# Replacements in an antibody Fv directed at ribonuclease VapC

The target is ribonuclease VapC from Acidobacteriota, a member of a family known for its role in toxin–antitoxin systems. Its site spans several helices and adjoining loops, where a cluster of aspartates lies among basic and hydrophobic side chains.

Target sequence: MKIVLDTNVLVAAMIARGVCADLFERVIADHELMLSPHILGEFERVMISKFKFDKARVERSLALFRRVGQIVMPEPLAEPVCRDRDDDAVLALAQSSGADCLVTGDDDLLILGSFRRIPIISPRTFLTFEPLHDAE

Starting Fv: VH: QVQLQQSGADLVRPGASVKLSCTASGFVDTATSTHWVKQRPEQGLEWIGRIRPGNDSTKYAPKFQDKATLTADTSSNTAYLQLSSLTSEDTAVYYCGRGLSIESWGQGTTLTVSS VL: DIVMTQSQKLMSTSVGDRVSITCKASQIVGKFLAWYQQKPGQSPKPLIYLASIRYTGVPDRFTGSGSGTDFTLTINNVQSDDLADYFCLQGYQYPDTFGAGTKLELK

A model of the two together, with the target as the first chain:
């Protein structure tokens, strides 16, 4: 499947063991990780500014993402959808990449349930309920 | 299925600061935002703001912009509400909440500001 | 800020009745409207989100309707356990805002 992971999921996966780390390992092993320059840029800013990773360490993570993921330049949404513009950028990637699902912990995205037939689900839901075609 | 445990009741003097905590357990999604809500009998429920884990993105209601500071510790699944320059108007019950349209609520923390 | 108005502050009812609690937004909020129940000394209990979707475990007698600016929570076959305060919440535009509440009491 083609999977979009929200920036906060990628950050959580890199800073600690847990649900998001397990999710990331599953996605890179069994699925296609869809990425954009927006998500990579936001990841870089957060890792440097909040978690104080040095630039070389952050660049190694970005190099991993570029190696295991597919970078897409999404078309902006025609109209605003979310009250936060960064959320709209994630939706734009999901649409432009032809994603099979969007995985996020963001309640403003989760509340939508889906976007243009793309399911929006939590990291734990993804790990608990594997896609039927993967489970069979 | 997420349980939210808030810090205990507090009695503080005017002008002080206080830091309230909210710890998530059970089926926790560490990427989920935490909301904070103030309740007074005469004023009802007032949304203070929310913090997104990861990038610590915050939104505040304008009336709380200079009163409240939201922080989070992702490693302990704990969110914090700091209130500064306390006055009698800050006497209230404070709730934390998570999930779709604030689905899960903590038990509330009673803050009393008294001389 | 979007003001959420619950025009009825107090409603008296009897067990078995049908009651409708209204909430009106000062501007369009689409379907981003939730309903809560609160009893004295307790945290709010979630009832409805997205104007009409019940949270898991909420009885069928609670129904939400409306979109845009005008919203209704309907309680069919009122039970004594339904006597509480009811609040609406909009999550369409920051800041999130609550209605002042409607108290439902027994005649």
């Amino acid at each position: 499947m083609k999977i979009v992971l929200d920036t906060n999921v990628l950050v959580a996966a890199m800073i600690a063991r847990g649900v998001c780390a397990d999710l990331f390992e599953r996605v890179i092993a069994d699925h296609e990780l869809m990425l954009s320059p927006h998500i990579l840029g936001e990841f870089e800013r957060v890792m440097i500014s909040k978690f104080k990773f040095d630039k070389a360490r952050v660049e190694r993570s970005l190099a991993l993402f570029r190696r295991v993921g597919q970078i897409v330049m999404p078309e902006p949404l025609a109209e605003p959808v979310c009250r936060d513009r960064d959320d709209d950028a994630v939706l734009a990637l999901a649409q432009s990449s032809g994603a099979d699902c969007l995985v996020t912990g963001d309640d403003d995205l989760l509340i939508l349930g889906s976007f243009r037939r793309i399911p929006i689900i939590s990291p734990r839901t993804f790990l608990t309920f594997e896609p039927l075609h993967d489970a069979e | 299925q997420v349980q939210l445990q808030q810090s205990g009741a507090d009695l503080v003097r005017p002008g002080a600061s206080v830091k309230l905590s909210c710890t998530a357990s059970g089926f926790v999604d560490t990427a989920t935002s935490t909301h904070w809500v103030k309740q007074r009998p005469e004023q009802g429920l007032e949304w203070i703001g929310r913090i997104r884990p990861g990038n610590d993105s915050t939104k505040y209601a304008p009336k709380f912009q200079d009163k409240a500071t939201l922080t989070a510790d992702t490693s302990s699944n704990t969110a914090y509400l700091q209130l500064s320059s306390l006055t009698s108007e800050d006497t209230a019950v404070y709730y934390c909440g998570r999930g779709l349209s604030i689905e899960s609520w903590g038990q509330g923390t009673t803050l009393t500001v008294s001389s | 800020d979007i003001v959420m108005t619950q025009s009825q502050k107090l409603m008296s009812t009897s067990v078995g009745d049908r009651v409708s609690i209204t909430c009106k937004a000062s501007q369009i909020v689409g379907k981003f409207l939730a309903w809560y129940q609160q009893k004295p000394g307790q945290s709010p209990k979630p009832l409805i989100y997205l104007a009409s979707i019940r949270y898991t475990g909420v009885p069928d007698r609670f129904t939400g309707s409306g979109s845009g600016t005008d919203f209704t929570l309907t309680i069919n076959n009122v039970q004594s356990d339904d006597l509480a305060d009811y609040f609406c919440l909009q999550g369409y535009q920051y800041p999130d805002t609550f209605g002042a509440g409607t108290k439902l009491e027994l005649k």

All structures and binding effects described here are computed predictions, not experimental measurements. Numbering is sequential along each chain; binder residues are marked VH or VL, and unmarked residues belong to VapC.

Initially, VH Arg50 and VH Arg52 form salt bridges with the aspartate cluster, and VH Asp56 pairs with Lys50. CDR-L3 engages Arg83, while hydrophobic residues from both chains gather around Ile111. Each mutant is built on, and compared with, the best design so far, called the parent sequence.

## VH V28G/G99N

VH Val28 in CDR-H1 has no lasting target contact, and VH Gly99 in CDR-H3 only grazes Asp107. Predicted binding after these replacements is weaker, so neither is kept. The mutant cannot be placed reliably; removing one glycine and adding another may disturb the loop conformations.

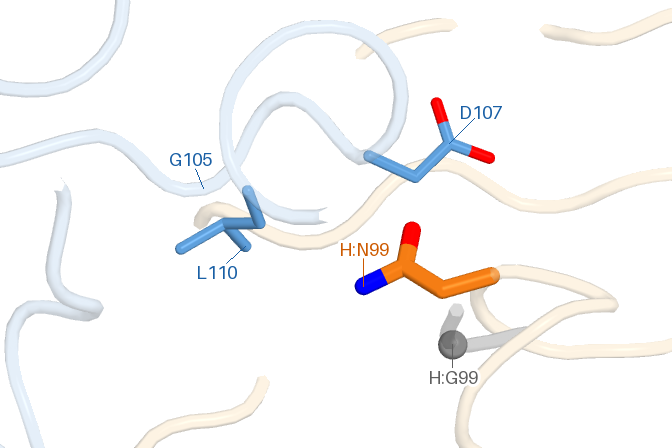
VH G99N near Gly105, Asp107 and Leu110, with the old side chain gray, the new one orange and target residues blue. Dashes in these pictures mark polar contacts in a single prediction; some don't hold up in repeat predictions, and the text doesn't count them.

## VH T32F/S33Y

In CDR-H1, VH Thr32 lightly touches Gly105, and VH Ser33 brushes Gly105 and Asp107. Making both aromatic loosens the modelled hold, and the parent sequence stands. No dependable pose emerges, perhaps because the rings crowd a closely approaching loop.

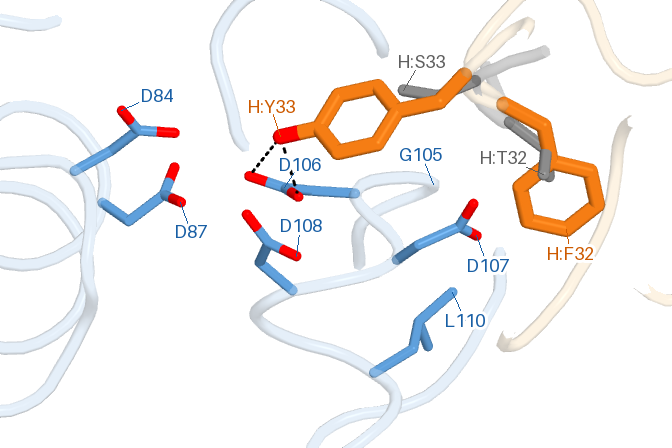
VH T32F/S33Y beside target Gly105, Asp106, Asp107 and Asp108.

## VH T32Y

Here VH Thr32, with its marginal contact to Gly105, is replaced alone. Tyrosine appears to compromise computed binding and is dropped. The binding geometry is uncertain, but the result suggests that a ring at this position is unfavorable by itself.

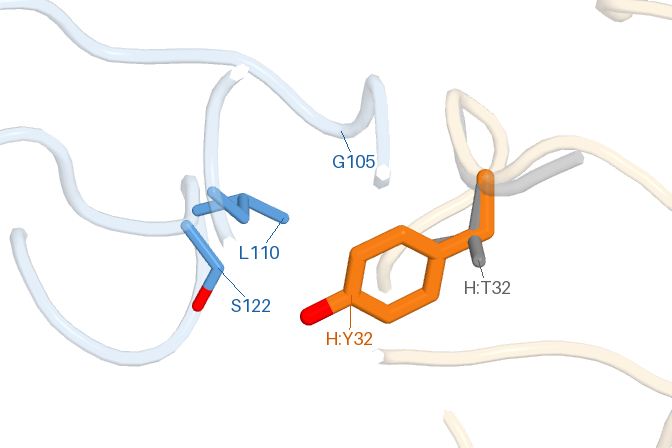
VH T32Y with target Gly105, Leu110 and Ser122.

## VL Q93D/Y94K

In CDR-L3, VL Gln93 skims Arg83, while VL Tyr94 rests against it and hydrogen-bonds to Asp108. Binding is predicted to be weaker after the replacements, which are discarded. Without a trustworthy pose the cause is conjectural, though lysine would remove aromatic packing and bring positive charge near Arg83.

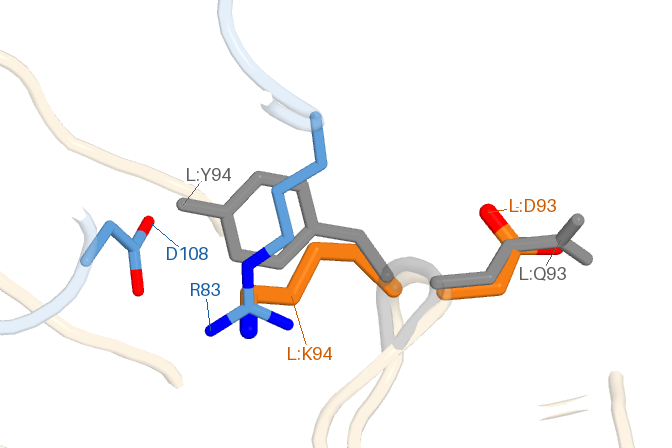
VL Q93D/Y94K laid onto the pose of the parent sequence, with target Arg83 and Asp108.

## VH R52K/L100F

VH Arg52 in CDR-H2 forms salt bridges with Asp84, Asp87, Asp106 and Asp108, and VH Leu100 in CDR-H3 lies against Leu110 and Ile111. The replacements leave the predicted hold far tighter, and both enter the parent sequence.

VH Lys52 pairs with Asp87, Asp106 and Asp108. VH Phe100 contacts Arg83, Asp107, Asp108 and Ile111, with a backbone hydrogen bond to Asp107. CDR-H1 gains packing against Gly105 and Asp106, although some contacts lapse, including the bond from VH His35 to Asp107. The ring may fill the interface better and lysine may fit the acidic cluster more easily, but their contributions cannot be separated.

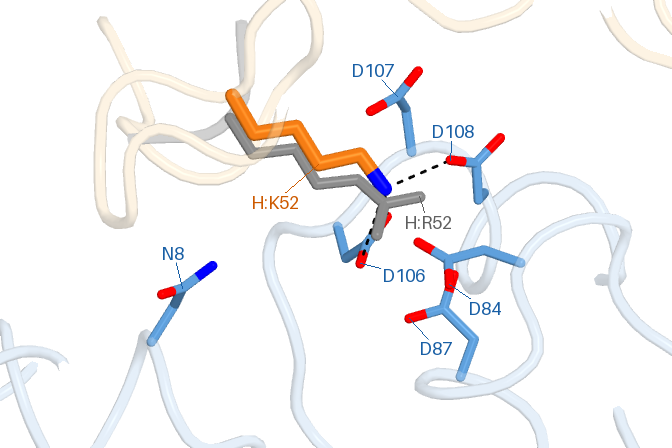
VH R52K among target Asp84, Asp87, Asp106 and Asp108.

## VH D29E/R50Y

VH Asp29 in CDR-H1 now sits against Gly105, and VH Arg50 in CDR-H2 pairs with Asp84. In the prediction, replacing them severely compromises binding, so both stay. No reliable complex is obtained. Losing the salt bridge is a plausible cause, though the longer glutamate may contribute.

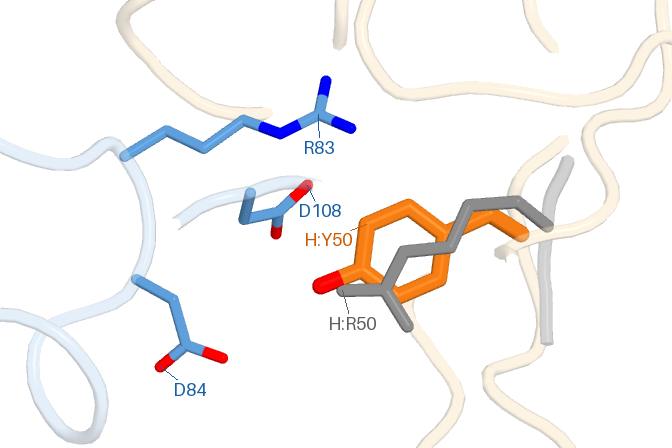
VH R50Y with target Arg83, Asp84 and Asp108.

## VH F27E

VH Phe27 in CDR-H1 lies against Arg124. Expected binding with glutamate is much weaker, and phenylalanine is retained. The mutant has no well-defined pose. Although glutamate could in principle pair with arginine, this spot seems to prefer a broad, nonpolar ring.

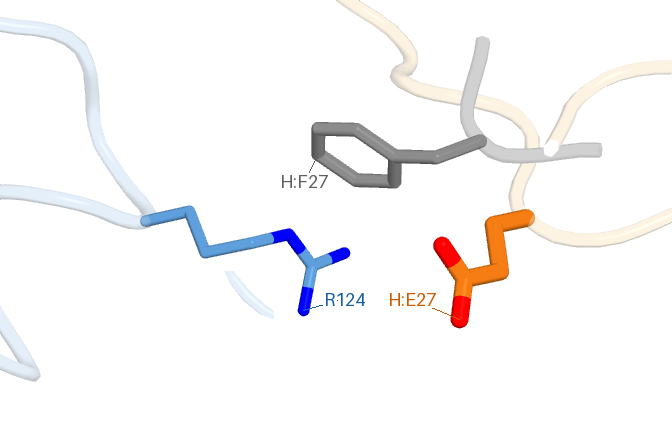
VH F27E beside target Arg124.

## VH F27Y/S33K

VH Phe27 meets Arg124, while VH Ser33 now makes backbone and side-chain hydrogen bonds to Asp107. Replacing both leaves the computed hold far looser, and the parent sequence is unchanged.

VH Tyr27 only grazes Val19 and Arg124. VH Lys33 forms salt bridges with Asp106 and Asp108, but VH Lys52 loses its bridge to Asp108. The lysines may compete for the same carboxylates, and the diminished aromatic packing may add to the cost.

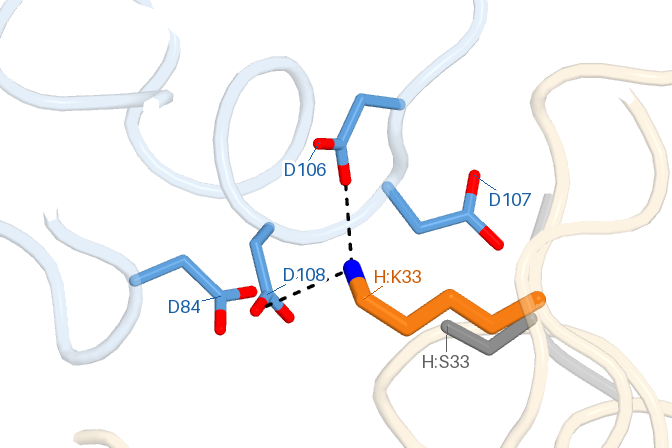
VH S33K with target Asp84, Asp106, Asp107 and Asp108.

## VH D56E and VL Y92W

VH Asp56 in CDR-H2 forms a salt bridge with Lys50, and VL Tyr92 in CDR-L3 brushes Arg83. These replacements appear to impair modelled binding and are not kept. VH Glu56 preserves the bridge, and VL Trp92 lightly touches Val81 and Arg83, so the contacts do not explain the decline.

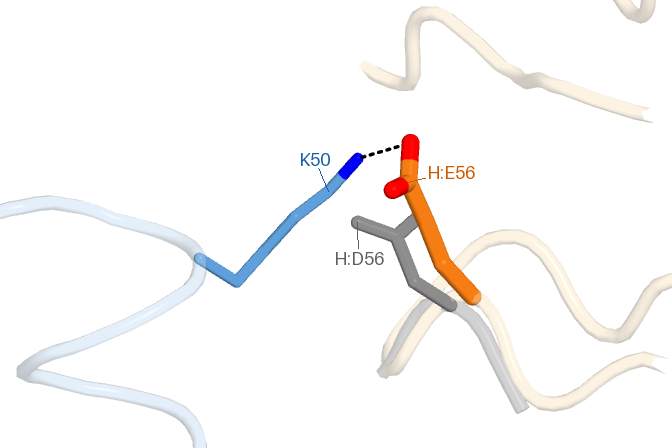
VH D56E beside target Lys50.

## VH D56F/S57A

VH Asp56 pairs with Lys50, while neighboring VH Ser57 scarcely reaches Asp84. Predicted binding after their replacement is much weaker, and the mutant is set aside. Its placement is unresolved, but phenylalanine cannot form the salt bridge, which probably accounts for part of the loss.

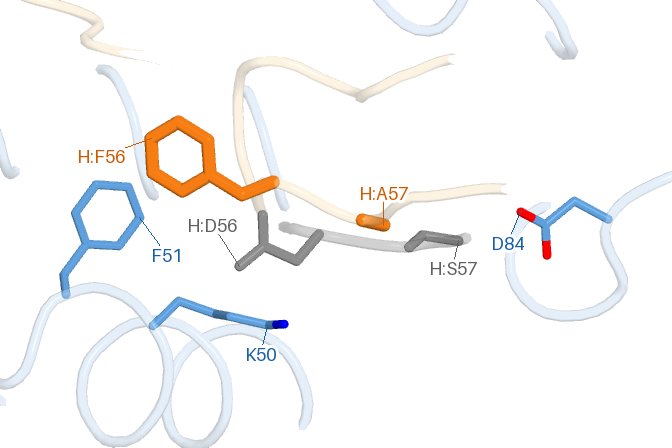
VH D56F/S57A with target Lys50, Phe51 and Asp84.

## VH T30I and VL Y92H

VH Thr30 in CDR-H1 has no persistent target contact, and VL Tyr92 only skims Arg83. The replacements tighten the predicted hold, and both are carried forward.

VH Ile30 packs against Ala12, VL His92 remains marginal at Arg83, and VL Tyr94 regains a hydrogen bond to Asp108. The added hydrophobic contact is a reasonable explanation, although neither replacement is examined alone.

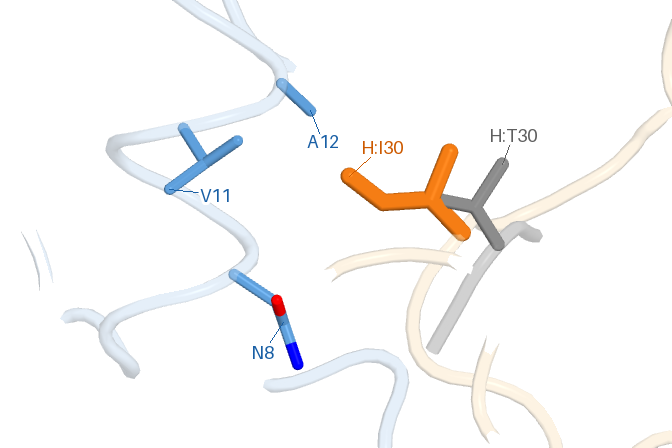
VH T30I near target Asn8, Val11 and Ala12.

## VH N55V and VL Y94E

VH Asn55 in CDR-H2 lies loosely among Asn8, Glu42, Val46 and Lys50, while VL Tyr94 contacts Arg83 and bonds to Asp108. This pair appears to damage computed binding greatly and is discarded.

VH Val55 meets Asn8, and VL Glu94 forms a salt bridge with Arg83. However, the bridges from VH Arg50 to Asp84 and from VH Lys52 to Asp87 disappear, suggesting that the local gains disrupt the wider charge network.

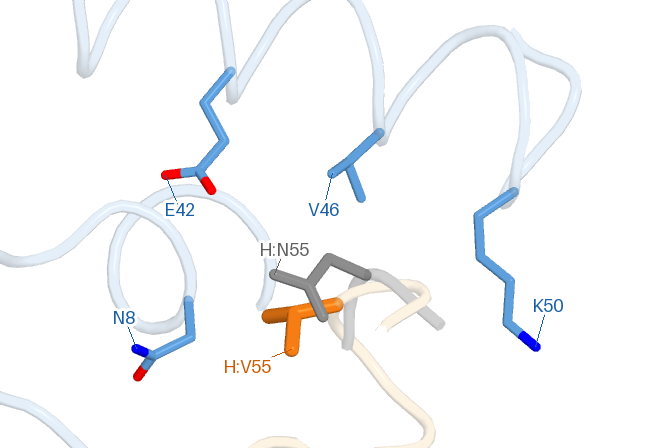
VH N55V with target Asn8, Glu42, Val46 and Lys50.

## VH A31H/T32F

VH Ala31 nestles against Asn8, Gly105 and Asp106, while VH Thr32 hydrogen-bonds to the Gly105 backbone and touches Asp107. Enlarging both leaves the modelled hold far looser, so the small residues remain.

VH His31 contacts Asn8 and Gly105, and VH Phe32 meets Asp107 and Leu110. Meanwhile, VH Asp29, VH Ile30 and VL Phe32 lose their packing. Added bulk probably displaces CDR-H1, consistent with the earlier aromatic replacements at VH position 32.

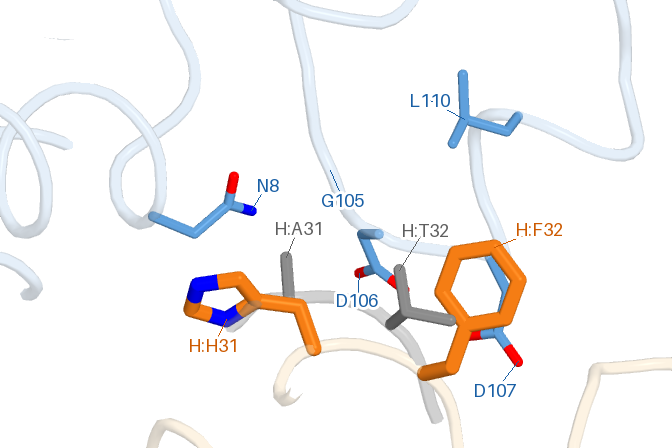
VH A31H/T32F with target Asn8, Gly105, Asp106, Asp107 and Leu110.

## VH P53M/F100Y

VH Pro53 in CDR-H2 makes a backbone hydrogen bond to Lys50. VH Phe100 makes one to Asp107 and also contacts Arg83, Asp108 and Ile111. Binding is expected to be weaker after the replacements, and neither is adopted.

VH Tyr100 keeps the packing but lacks the backbone bond, and VH Met53 hardly reaches Lys50, which bonds to VH Thr74 instead. Either the lost rigidity of proline or the added hydroxyl could shift the loops.

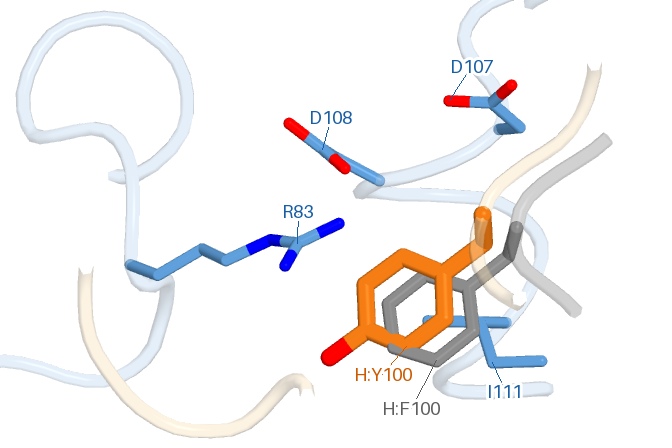
VH F100Y among target Arg83, Asp107, Asp108 and Ile111.

## VH D56N

VH Asp56, the salt-bridge partner of Lys50, becomes a neutral residue of similar shape. The replacement is predicted to compromise binding, so aspartate stays. VH Asn56 still touches Lys50 but offers only a hydrogen bond, and VL Tyr94 loses its bond to Asp108. Negative charge therefore seems to matter here.

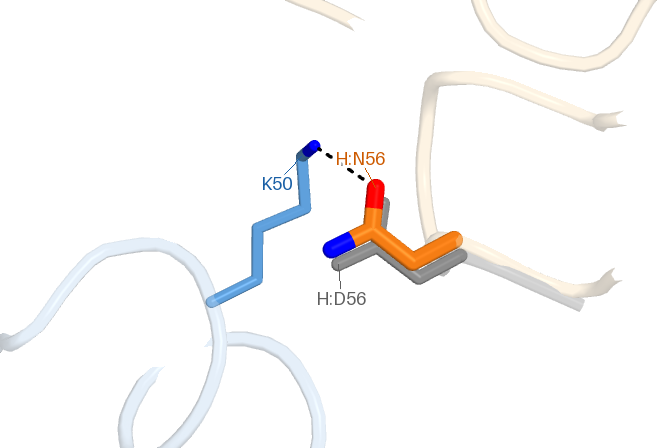
VH D56N beside target Lys50.

## VH G54Y

VH Gly54 in CDR-H2 makes only glancing contact with Asn8, Val11, Val46, Lys50 and Phe51. Tyrosine leaves the computed hold tighter and joins the parent sequence.

VH Tyr54 packs against Asn8 and hydrogen-bonds to Glu42, which also gains a bond from VH Asn55. VL Tyr94 switches from Asp108 to Asp84, and VH Thr32 loses its contacts with Gly105 and Asp107. Filling vacant space with a ring that can hydrogen-bond apparently outweighs those losses.

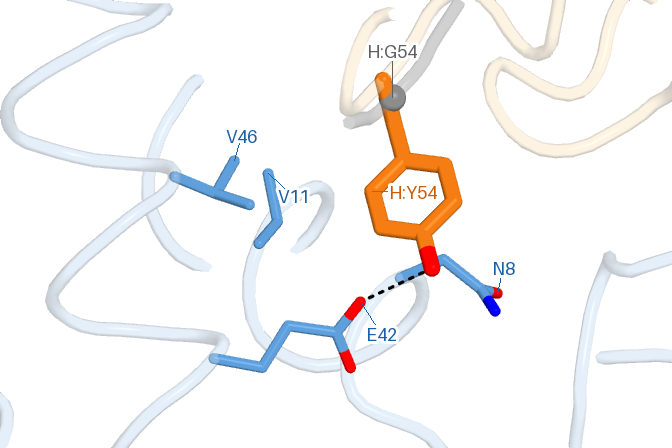
VH G54Y with target Asn8, Val11, Glu42 and Val46.

## VL F32Y/H92N

VL Phe32 in CDR-L1 rests on Ile111, and VL His92 brushes Arg83. Predicted binding after the replacements is about the same, and the parent sequence is retained. Both new residues reproduce the old contacts, suggesting tolerance of modest changes here.

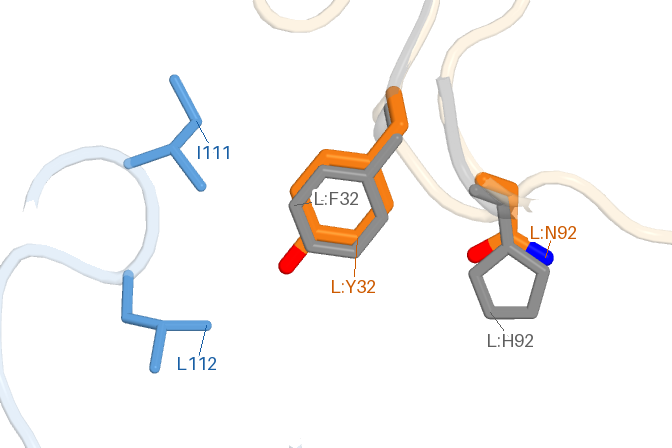
VL F32Y/H92N with target Ile111 and Leu112.

## What VapC asks of a binder

The best design carries VH T30I/R52K/G54Y/L100F and VL Y92H. Its interface is confidently modelled, and its predicted binding is far stronger than that of the starting Fv.

Final Fv: VH: QVQLQQSGADLVRPGASVKLSCTASGFVDIATSTHWVKQRPEQGLEWIGRIKPYNDSTKYAPKFQDKATLTADTSSNTAYLQLSSLTSEDTAVYYCGRGFSIESWGQGTTLTVSS VL: DIVMTQSQKLMSTSVGDRVSITCKASQIVGKFLAWYQQKPGQSPKPLIYLASIRYTGVPDRFTGSGSGTDFTLTINNVQSDDLADYFCLQGHQYPDTFGAGTKLELK

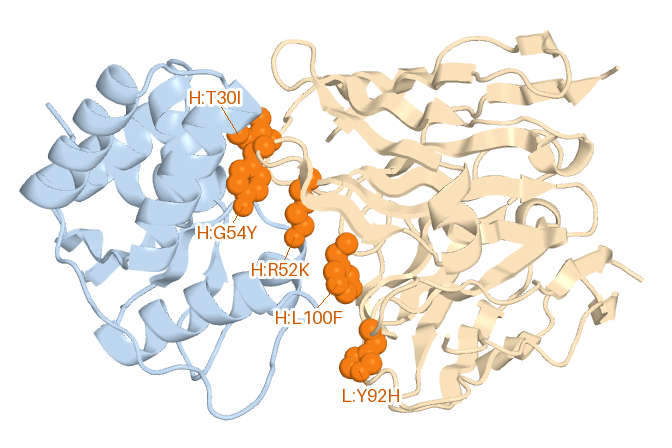
The final complex, with VapC pale blue, the binder pale orange and side chains that differ from the start as orange spheres.

The predictions favor precisely placed charges: VH Lys52 in the aspartate cluster, VH Arg50 at Asp84, VH Asp56 at Lys50 and VL Asp96 at Arg83. Around these they favor rings, with VH Phe100 between Arg83 and Ile111, VH Phe27 on Arg124, VH Tyr54 at Asn8 and Glu42, VL Tyr94 at Arg83 and Asp84, and phenylalanine or tyrosine at VL position 32 against Ile111. CDR-H1 seems best served by a hydrophobic residue at VH position 30, facing Ala12, followed by small side chains along Gly105 to Asp107.

The predictions disfavor bulk at VH positions 31 to 33, a second lysine competing for the aspartates, removal of established salt bridges, and charged residues in place of packing rings. Most of these preferences are inferred from paired replacements or from contacts alone; the firmest concern VH positions 27, 32, 54 and 56, which are varied singly.